The target was an ANR family transcriptional regulator from Shewanella.

Target sequence: MKNKLNQQSLLALSIRQEAAELERSGAALHAASKWQQAAFACQDFNEREWCERRAAFCQTRFMKKSA

Starting minibinder sequence: SEEEARAFRSLERTLVALVEEAEASGKVDPAVIGYLELLADSARMVAIALERASGSYETARQNFDIDKDLFLSWLEANS

Co-folded model of the target and the binder:
């Protein structure tokens, strides 16, 4: 049980790091999808909400870009 | 520590003030406002984790650092 909690925390970090790399590279829609995946890996409500907010931010950035 | 929690609360307030000024000006790129709002939220989460002695401090701090790095990277790419 305790080791499973640590493994889930490390998994959630890994997914967040992948999402950040996608966002940094400019792949906003792929990053948004990955942030949503990170949210599902989070067990804490506040951390899940943070990931979901980033996902929405990446989608808004992409949608507002008209040029 | 309590000092660290106060520092992150102070940072949150500064970022919120910057967002308010940027919104009032009407001249700031919405992406900048969005990054500042996200950074303020992550700073708040670090402070809350420290105040509550929460086991989520490490994750909250990681998220704040990710936010900061992404904002700085965006600024560099869009300067």
């Amino acid at each position: 049980m305790k080791n499973k909690l640590n493994q889930q925390s490390l998994l959630a970090l890994s997914i967040r790091q992948e999402a950040a790399e996608l966002e940094r590279s400019g792949a906003a829609l792929h990053a948004a999808s990955k942030w949503q995946q990170a949210a599902f890996a989070c067990q804490d409500f506040n951390e899940r909400e943070w990931c979901e907010r980033r996902a929405a931010f990446c989608q808004t950035r992409f949608m507002k870009k008209s040029a | 520590s309590e000092e660290e929690a106060r520092a992150f609360r102070s940072l949150e307030r500064t970022l919120v003030a910057l967002v308010e000024e940027a919104e009032a000006s009407g001249k700031v790129d919405p992406a900048v406002i969005g990054y500042l709002e996200l950074l303020a939220d992550s700073a708040r989460m670090v402070a809350i984790a420290l105040e509550r002695a929460s086991g989520s401090y490490e994750t909250a701090r990681q998220n704040f650092d990710i936010d900061k790095d992404l904002f700085l990277s965006w600024l560099e790419a869009n300067s």

All structures and outcomes described here were computed, and none was measured in an experiment.

Variant D67L was predicted to behave as a severely compromised binder relative to the starting design. On the binder's third helix, D67 had rested against target W50, hydrogen bonded to it, and formed a salt bridge with target R54. With leucine there, the binder could not be placed reliably on the target. Leucine has neither a charge nor a side-chain hydrogen bond acceptor, so the loss of those polar links was the likely cause.

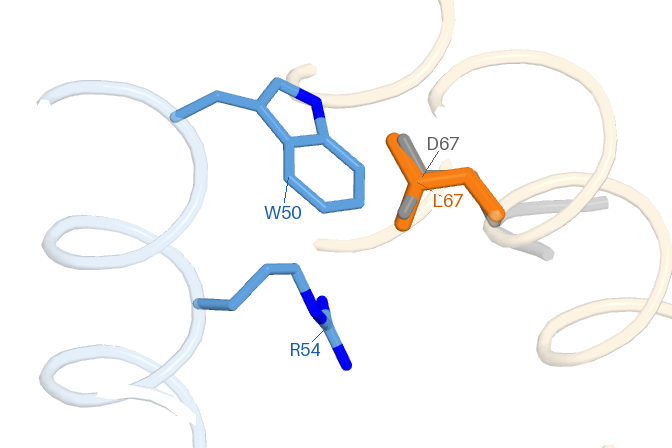
Replacement D67L is shown with target W50 and R54, with the old side chain in gray, the new one in orange and target residues in blue. The close-ups each come from a single predicted structure, whose polar contacts are dashed; only those that persist from model to model count as bonds in the text.

When N63D was examined, predicted binding was greatly diminished. Binder N63, a turn before position 67, had hydrogen bonded to target R16 and lain against both R16 and W50. The variant gave no trustworthy bound structure. An acid near an arginine can look attractive, but aspartate cannot donate hydrogen bonds as asparagine does, and it costs more to remove from water. Either difference may have mattered.

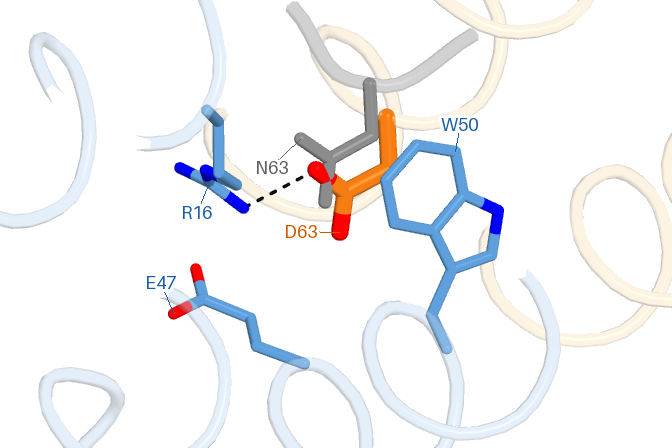
Replacement N63D is shown with target R16, E47 and W50.

Modeled binding by the D41T variant resembled that of the starting design. D41, on the binder's second helix, had formed a salt bridge with target R53, whereas threonine made no lasting contact with the target. That charge pair therefore seemed dispensable. With nothing gained, the replacement was not kept.

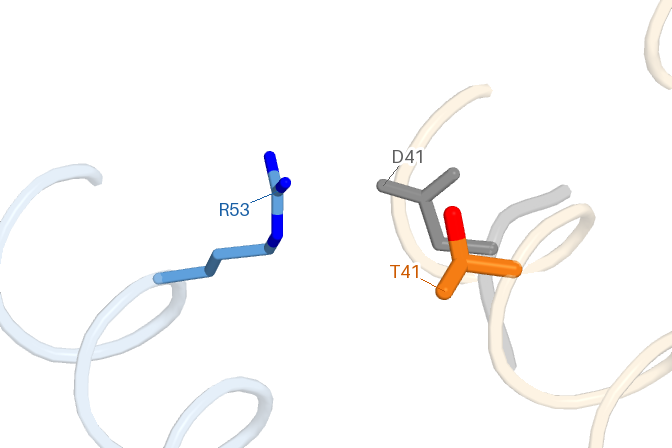
Replacement D41T is shown with target R53.

Carrying L70Y, the binder formed an interaction predicted to be far weaker than that of the starting design. L70, on the third helix, had nestled against target A20, E23 and R24, and no dependable arrangement of the complex emerged with tyrosine. The large, rigid ring was probably too much for the space that leucine had occupied.

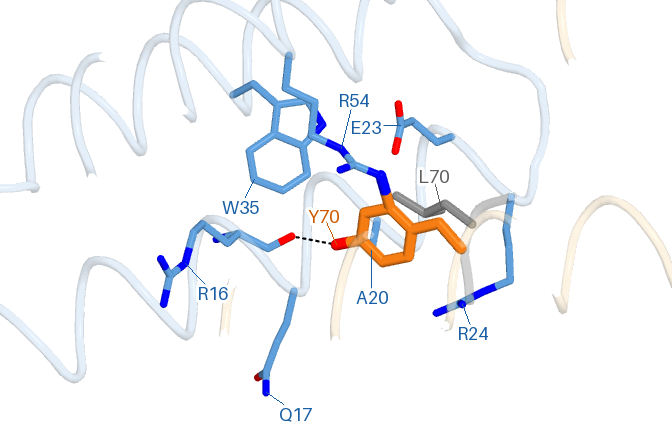
Replacement L70Y is shown among target residues including A20, E23, R24 and W35.

The next design modeled L38V, which appeared to impair binding severely. From the second helix, L38 had pressed against target R53, R54 and F57, where an aromatic ring and the carbon stems of two arginines offered a nonpolar surface. The valine variant had no convincing placement. Although also hydrophobic, valine is shorter and branches closer to the backbone, so it may have failed to reach that surface.

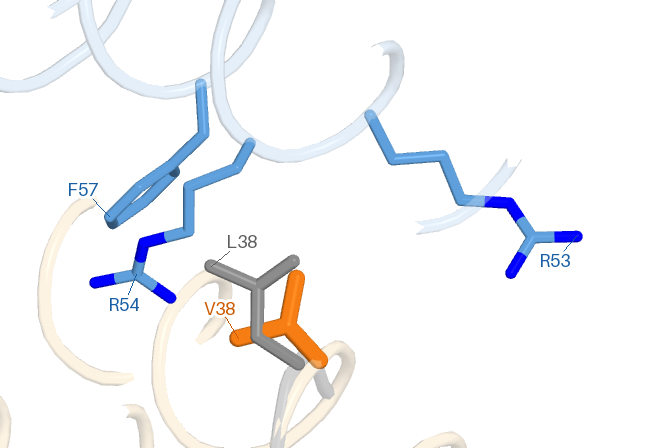
Replacement L38V is shown with target R53, R54 and F57.

Variant D67N behaved in the predictions as a far poorer binder than the starting design, and its position on the target was uncertain. Asparagine preserved the approximate shape of binder D67 and could in principle still accept a hydrogen bond from target W50, but it could not form the salt bridge with target R54. Together with D67L, this pointed to the importance of the negative charge.

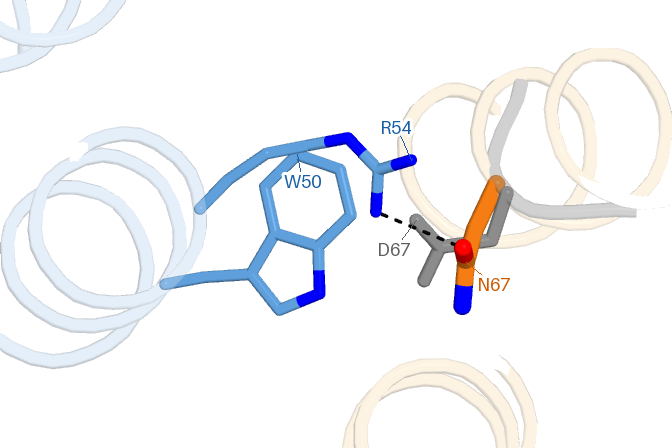
Replacement D67N is shown with target W50 and R54.

When W74Y was examined, computed binding was enhanced. On the third helix, W74 had only grazed target R61, while tyrosine settled against it. Binder S73 also gained a hydrogen bond to target R24, although binder L38 lost contact with target R54. The smaller ring may have fitted more comfortably beside the arginine. This became the best design so far, and W74Y was carried forward.

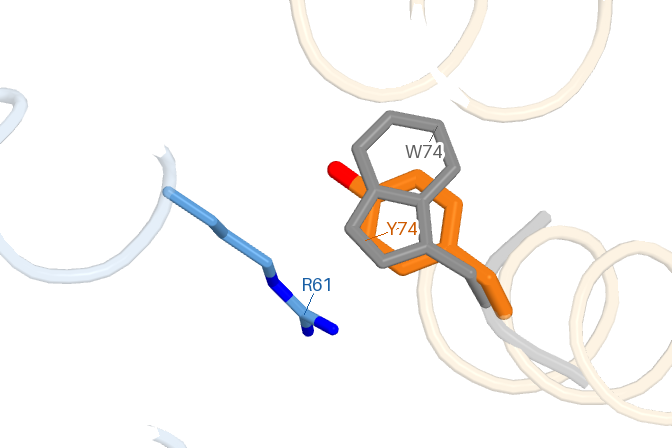
Replacement W74Y is shown with target R61.

Predicted binding by the L70A variant trailed far behind that of the best design so far, and no reliable complex was obtained. Alanine's methyl group could hardly cover the patch of target A20, E23 and R24 that leucine had spanned. Since tyrosine had also fared badly, binder position 70 seemed to need a side chain of intermediate size.

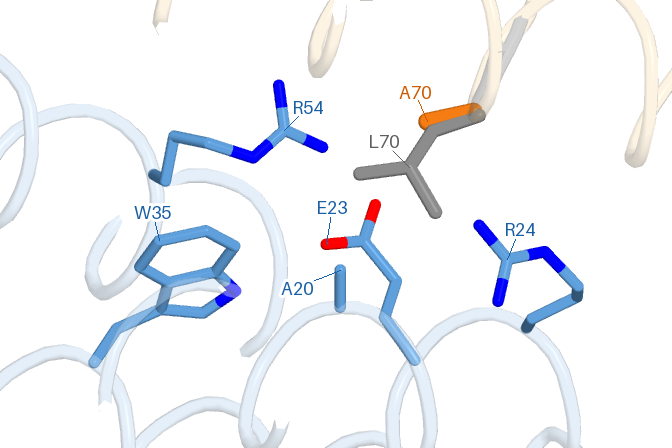
Replacement L70A is laid onto the earlier design's pose, with target A20, E23, R24, W35 and R54.

With Q62K, the binder formed a modeled interaction much stronger than that of the best design so far. Q62, on the third helix, had touched target L13 and hydrogen bonded to target R16, whereas lysine merely brushed L13. These local contacts did not explain the gain. Farther away, binder E23 gained a salt bridge with target R61, binder I33 met the same arginine, and binder A31 met target F62, while binder S73 stopped resting against target R24. The binder may thus have shifted into a more favorable seat. The design containing W74Y and Q62K became the best design so far.

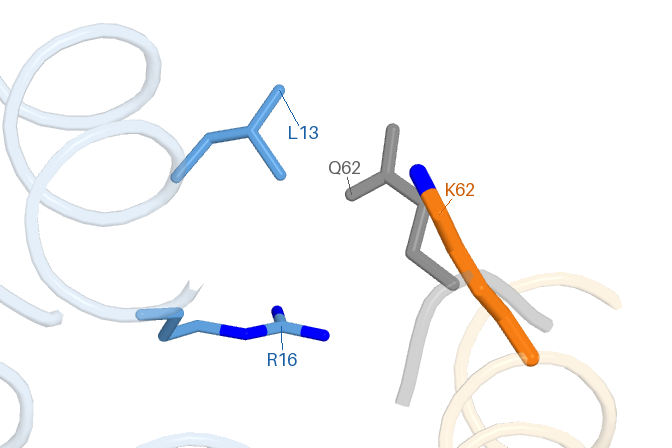
Replacement Q62K is shown with target L13 and R16.

Modeled on that background, E37K appeared to impair binding greatly. E37, on the second helix, had formed a salt bridge with target R61, and lysine found no stable partner. Binder E23 and I33 also lost their hold on R61, and binder L38 lost a contact with target R54 that had been present again before this replacement. A positive charge facing the arginine plausibly unsettled the whole cluster.

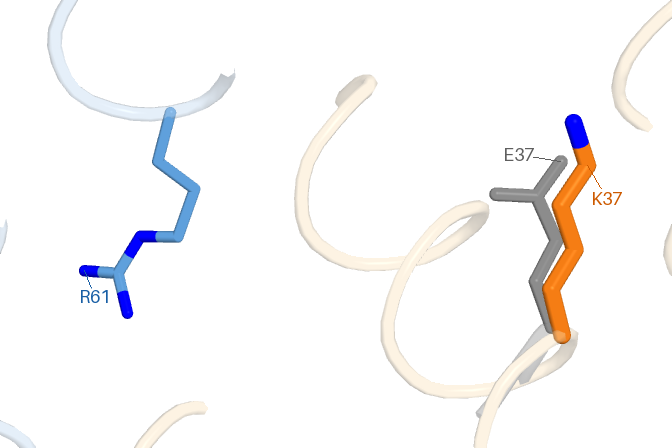
Replacement E37K is shown with target R61.

Variant I66F was predicted to bind about as well as the best design so far. In that design, I66 on the third helix lay against target W50. Phenylalanine kept this contact and also reached target R16, A20 and W35, while the salt bridge between binder D41 and target R53 disappeared. The site evidently had room for a ring, but broader contact brought no net benefit, and isoleucine was retained.

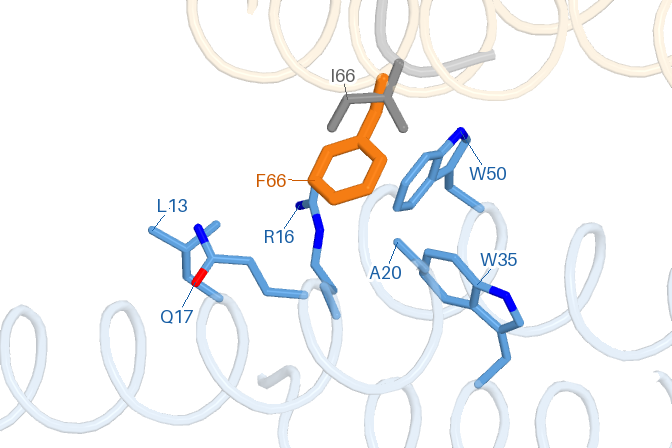
Replacement I66F is shown among target residues including R16, A20, W35 and W50.

When A31I was examined, predicted binding was diminished. A31, on the second helix, had touched target F62, and isoleucine extended to target F57, R61 and K65 as well. However, binder E23 and I33 parted from target R61, and binder L38 from target R54. The added bulk may have made its own contacts at the expense of more useful ones, and alanine stayed.

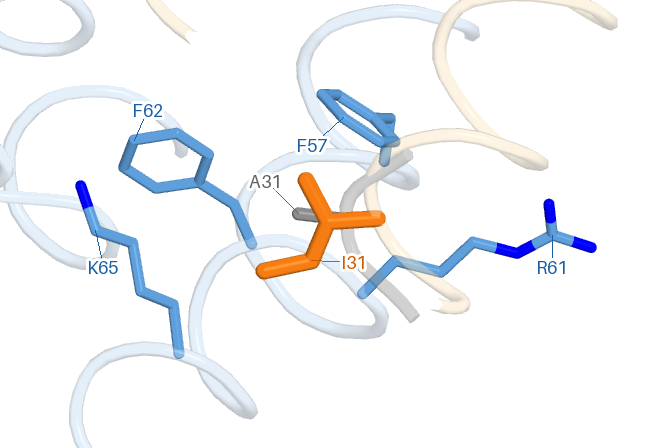
Replacement A31I is shown with target F57, R61, F62 and K65.

Computed binding by the Y35V variant fell far short of that of the best design so far. Y35, on the second helix, had hydrogen bonded to target E23 and leaned on target F57. With valine, the way the proteins met was left unresolved. Valine lacks the reach, the ring and the hydroxyl of tyrosine, and this design could not show which loss mattered most.

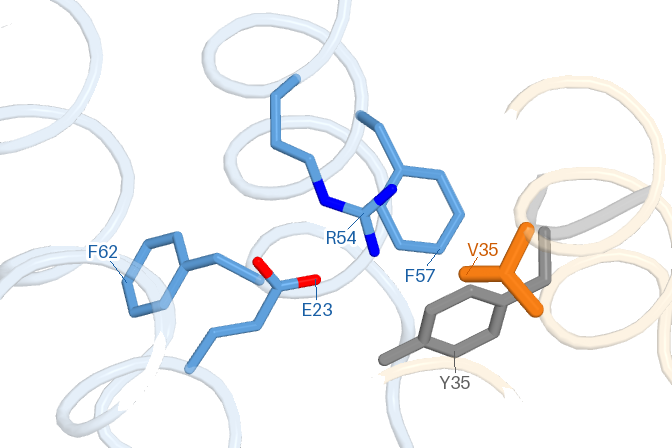
Replacement Y35V is shown with target E23, R54, F57 and F62.

Carrying L38E, the binder was expected to interact far more weakly than the best design so far, and it found no credible bound position. Leucine had lain against target R53, R54 and F57, so glutamate might have seemed a natural partner for the arginines. Taken with L38V, the result suggested that this site needed nonpolar packing of the proper length and shape, despite the nearby positive charges.

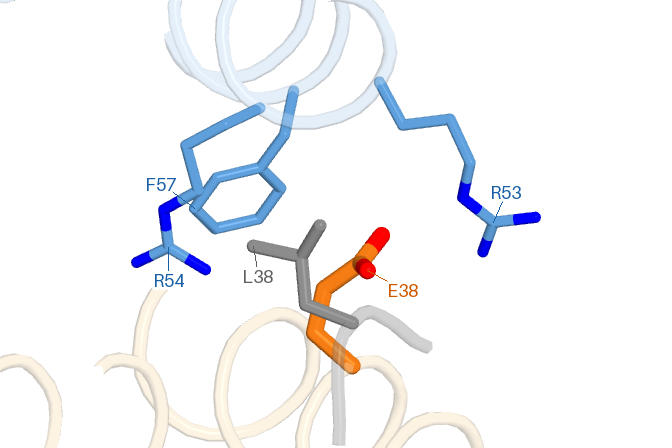
Replacement L38E is shown with target R53, R54 and F57.

Another design modeled D67Q, which appeared to impair binding. Glutamine gave up aspartate's contacts with target W50 and exchanged the salt bridge to target R54 for a hydrogen bond. Binder S42 gained hydrogen bonds to both of those residues, and the backbone of binder L38 gained one to R54. Meanwhile, binder E23 and I33 lost target R61, and binder D41 no longer rested against target R53. The new hydrogen bonds may have compensated in part, but they apparently could not stand in for aspartate's charge and fit.

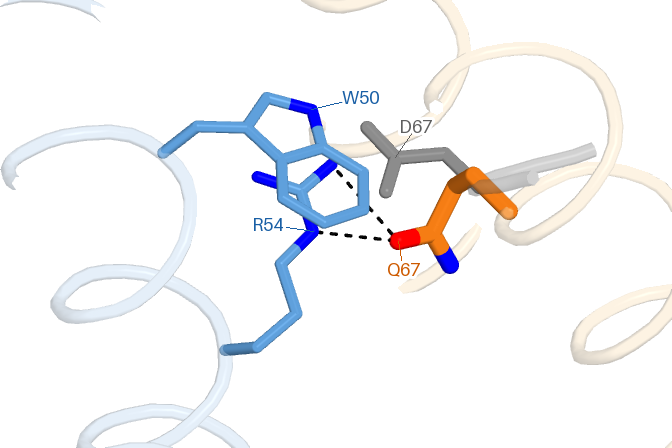
Replacement D67Q is shown with target W50 and R54.

Variant L70Q behaved in the predictions as a binder roughly equivalent to the best design so far. Glutamine preserved leucine's contacts with target A20, E23 and R24, reached target R54, and hydrogen bonded to R24 and the backbone of A20. Binder S73 also came to rest against R24 again. Set beside the alanine and tyrosine designs, this suggested that size mattered more than hydrophobicity at position 70. Leucine was retained.

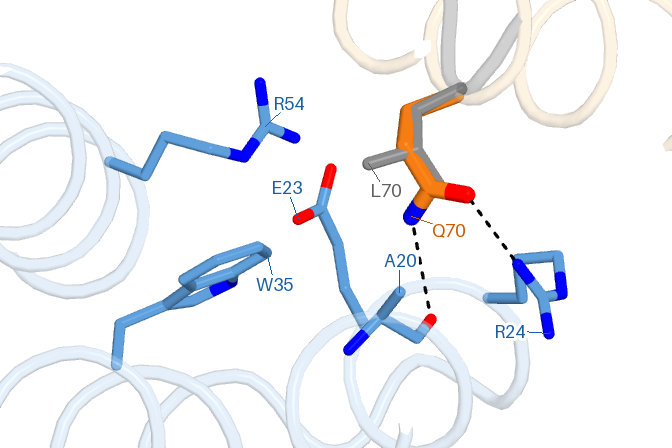
Replacement L70Q is shown with target A20, E23, R24, W35 and R54.

When E37Q was examined, modeled binding was diminished relative to the best design so far. The salt bridge from binder E37 to target R61 vanished, glutamine made no persistent contact, and binder E23 and I33 again lost R61. Removing the charge was less damaging than reversing it with lysine, consistent with an electrostatic role for this glutamate.

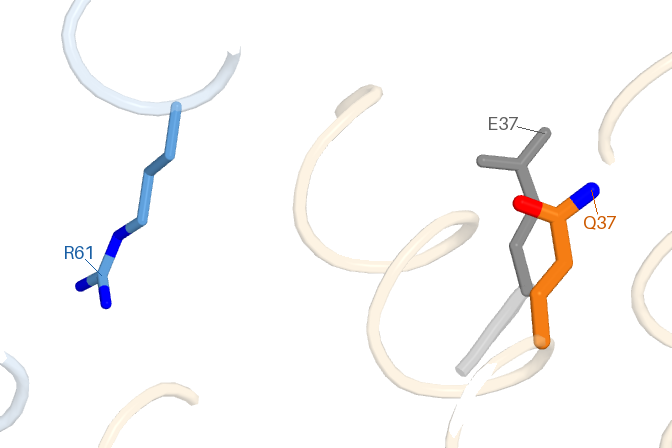
Replacement E37Q is shown with target R61.

The best design overall carried Q62K and W74Y. It had a confidently modeled interface and was predicted to bind far better than the starting design.

Final sequence: SEEEARAFRSLERTLVALVEEAEASGKVDPAVIGYLELLADSARMVAIALERASGSYETARKNFDIDKDLFLSYLEANS

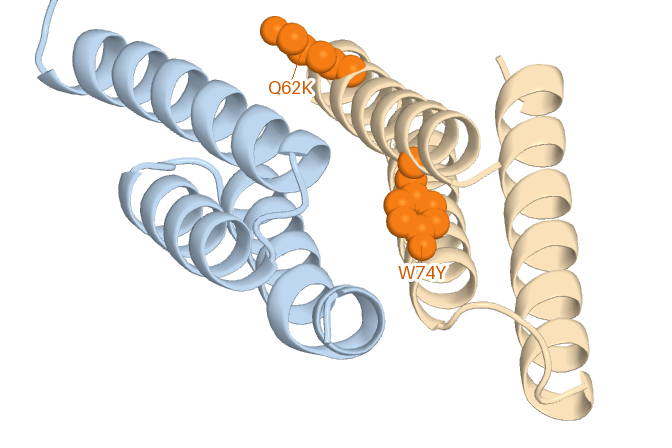
The whole final complex is shown with the target in pale blue, the binder in pale orange, and the side chains introduced by Q62K and W74Y as orange spheres.

The predictions favored a binder that engaged this target mainly through its second and third helices. On the third, they favored aspartate at 67 for target W50 and R54, and neutral asparagine at 63 for target R16, E47 and W50. Position 70 needed a medium-sized side chain, leucine or glutamine, against target A20, E23 and R24. Tyrosine was preferred to tryptophan at 74, where it ended up against target F62 and K65, and lysine to glutamine at 62, perhaps for an indirect reason.

On the second helix, the predictions favored tyrosine at 35 for target E23 and F57, leucine at 38 for target R53, R54 and F57, a small residue at 31 beside target F62, and an acid at 37 facing target R61. Binder positions 41 and 66 were more forgiving, accepting threonine and phenylalanine respectively. The changes to avoid were removing the negative charge at 37 or 67, adding one at 38 or 63, shortening the side chain at 35, 38 or 70, and crowding 31 or 70 with a much larger one.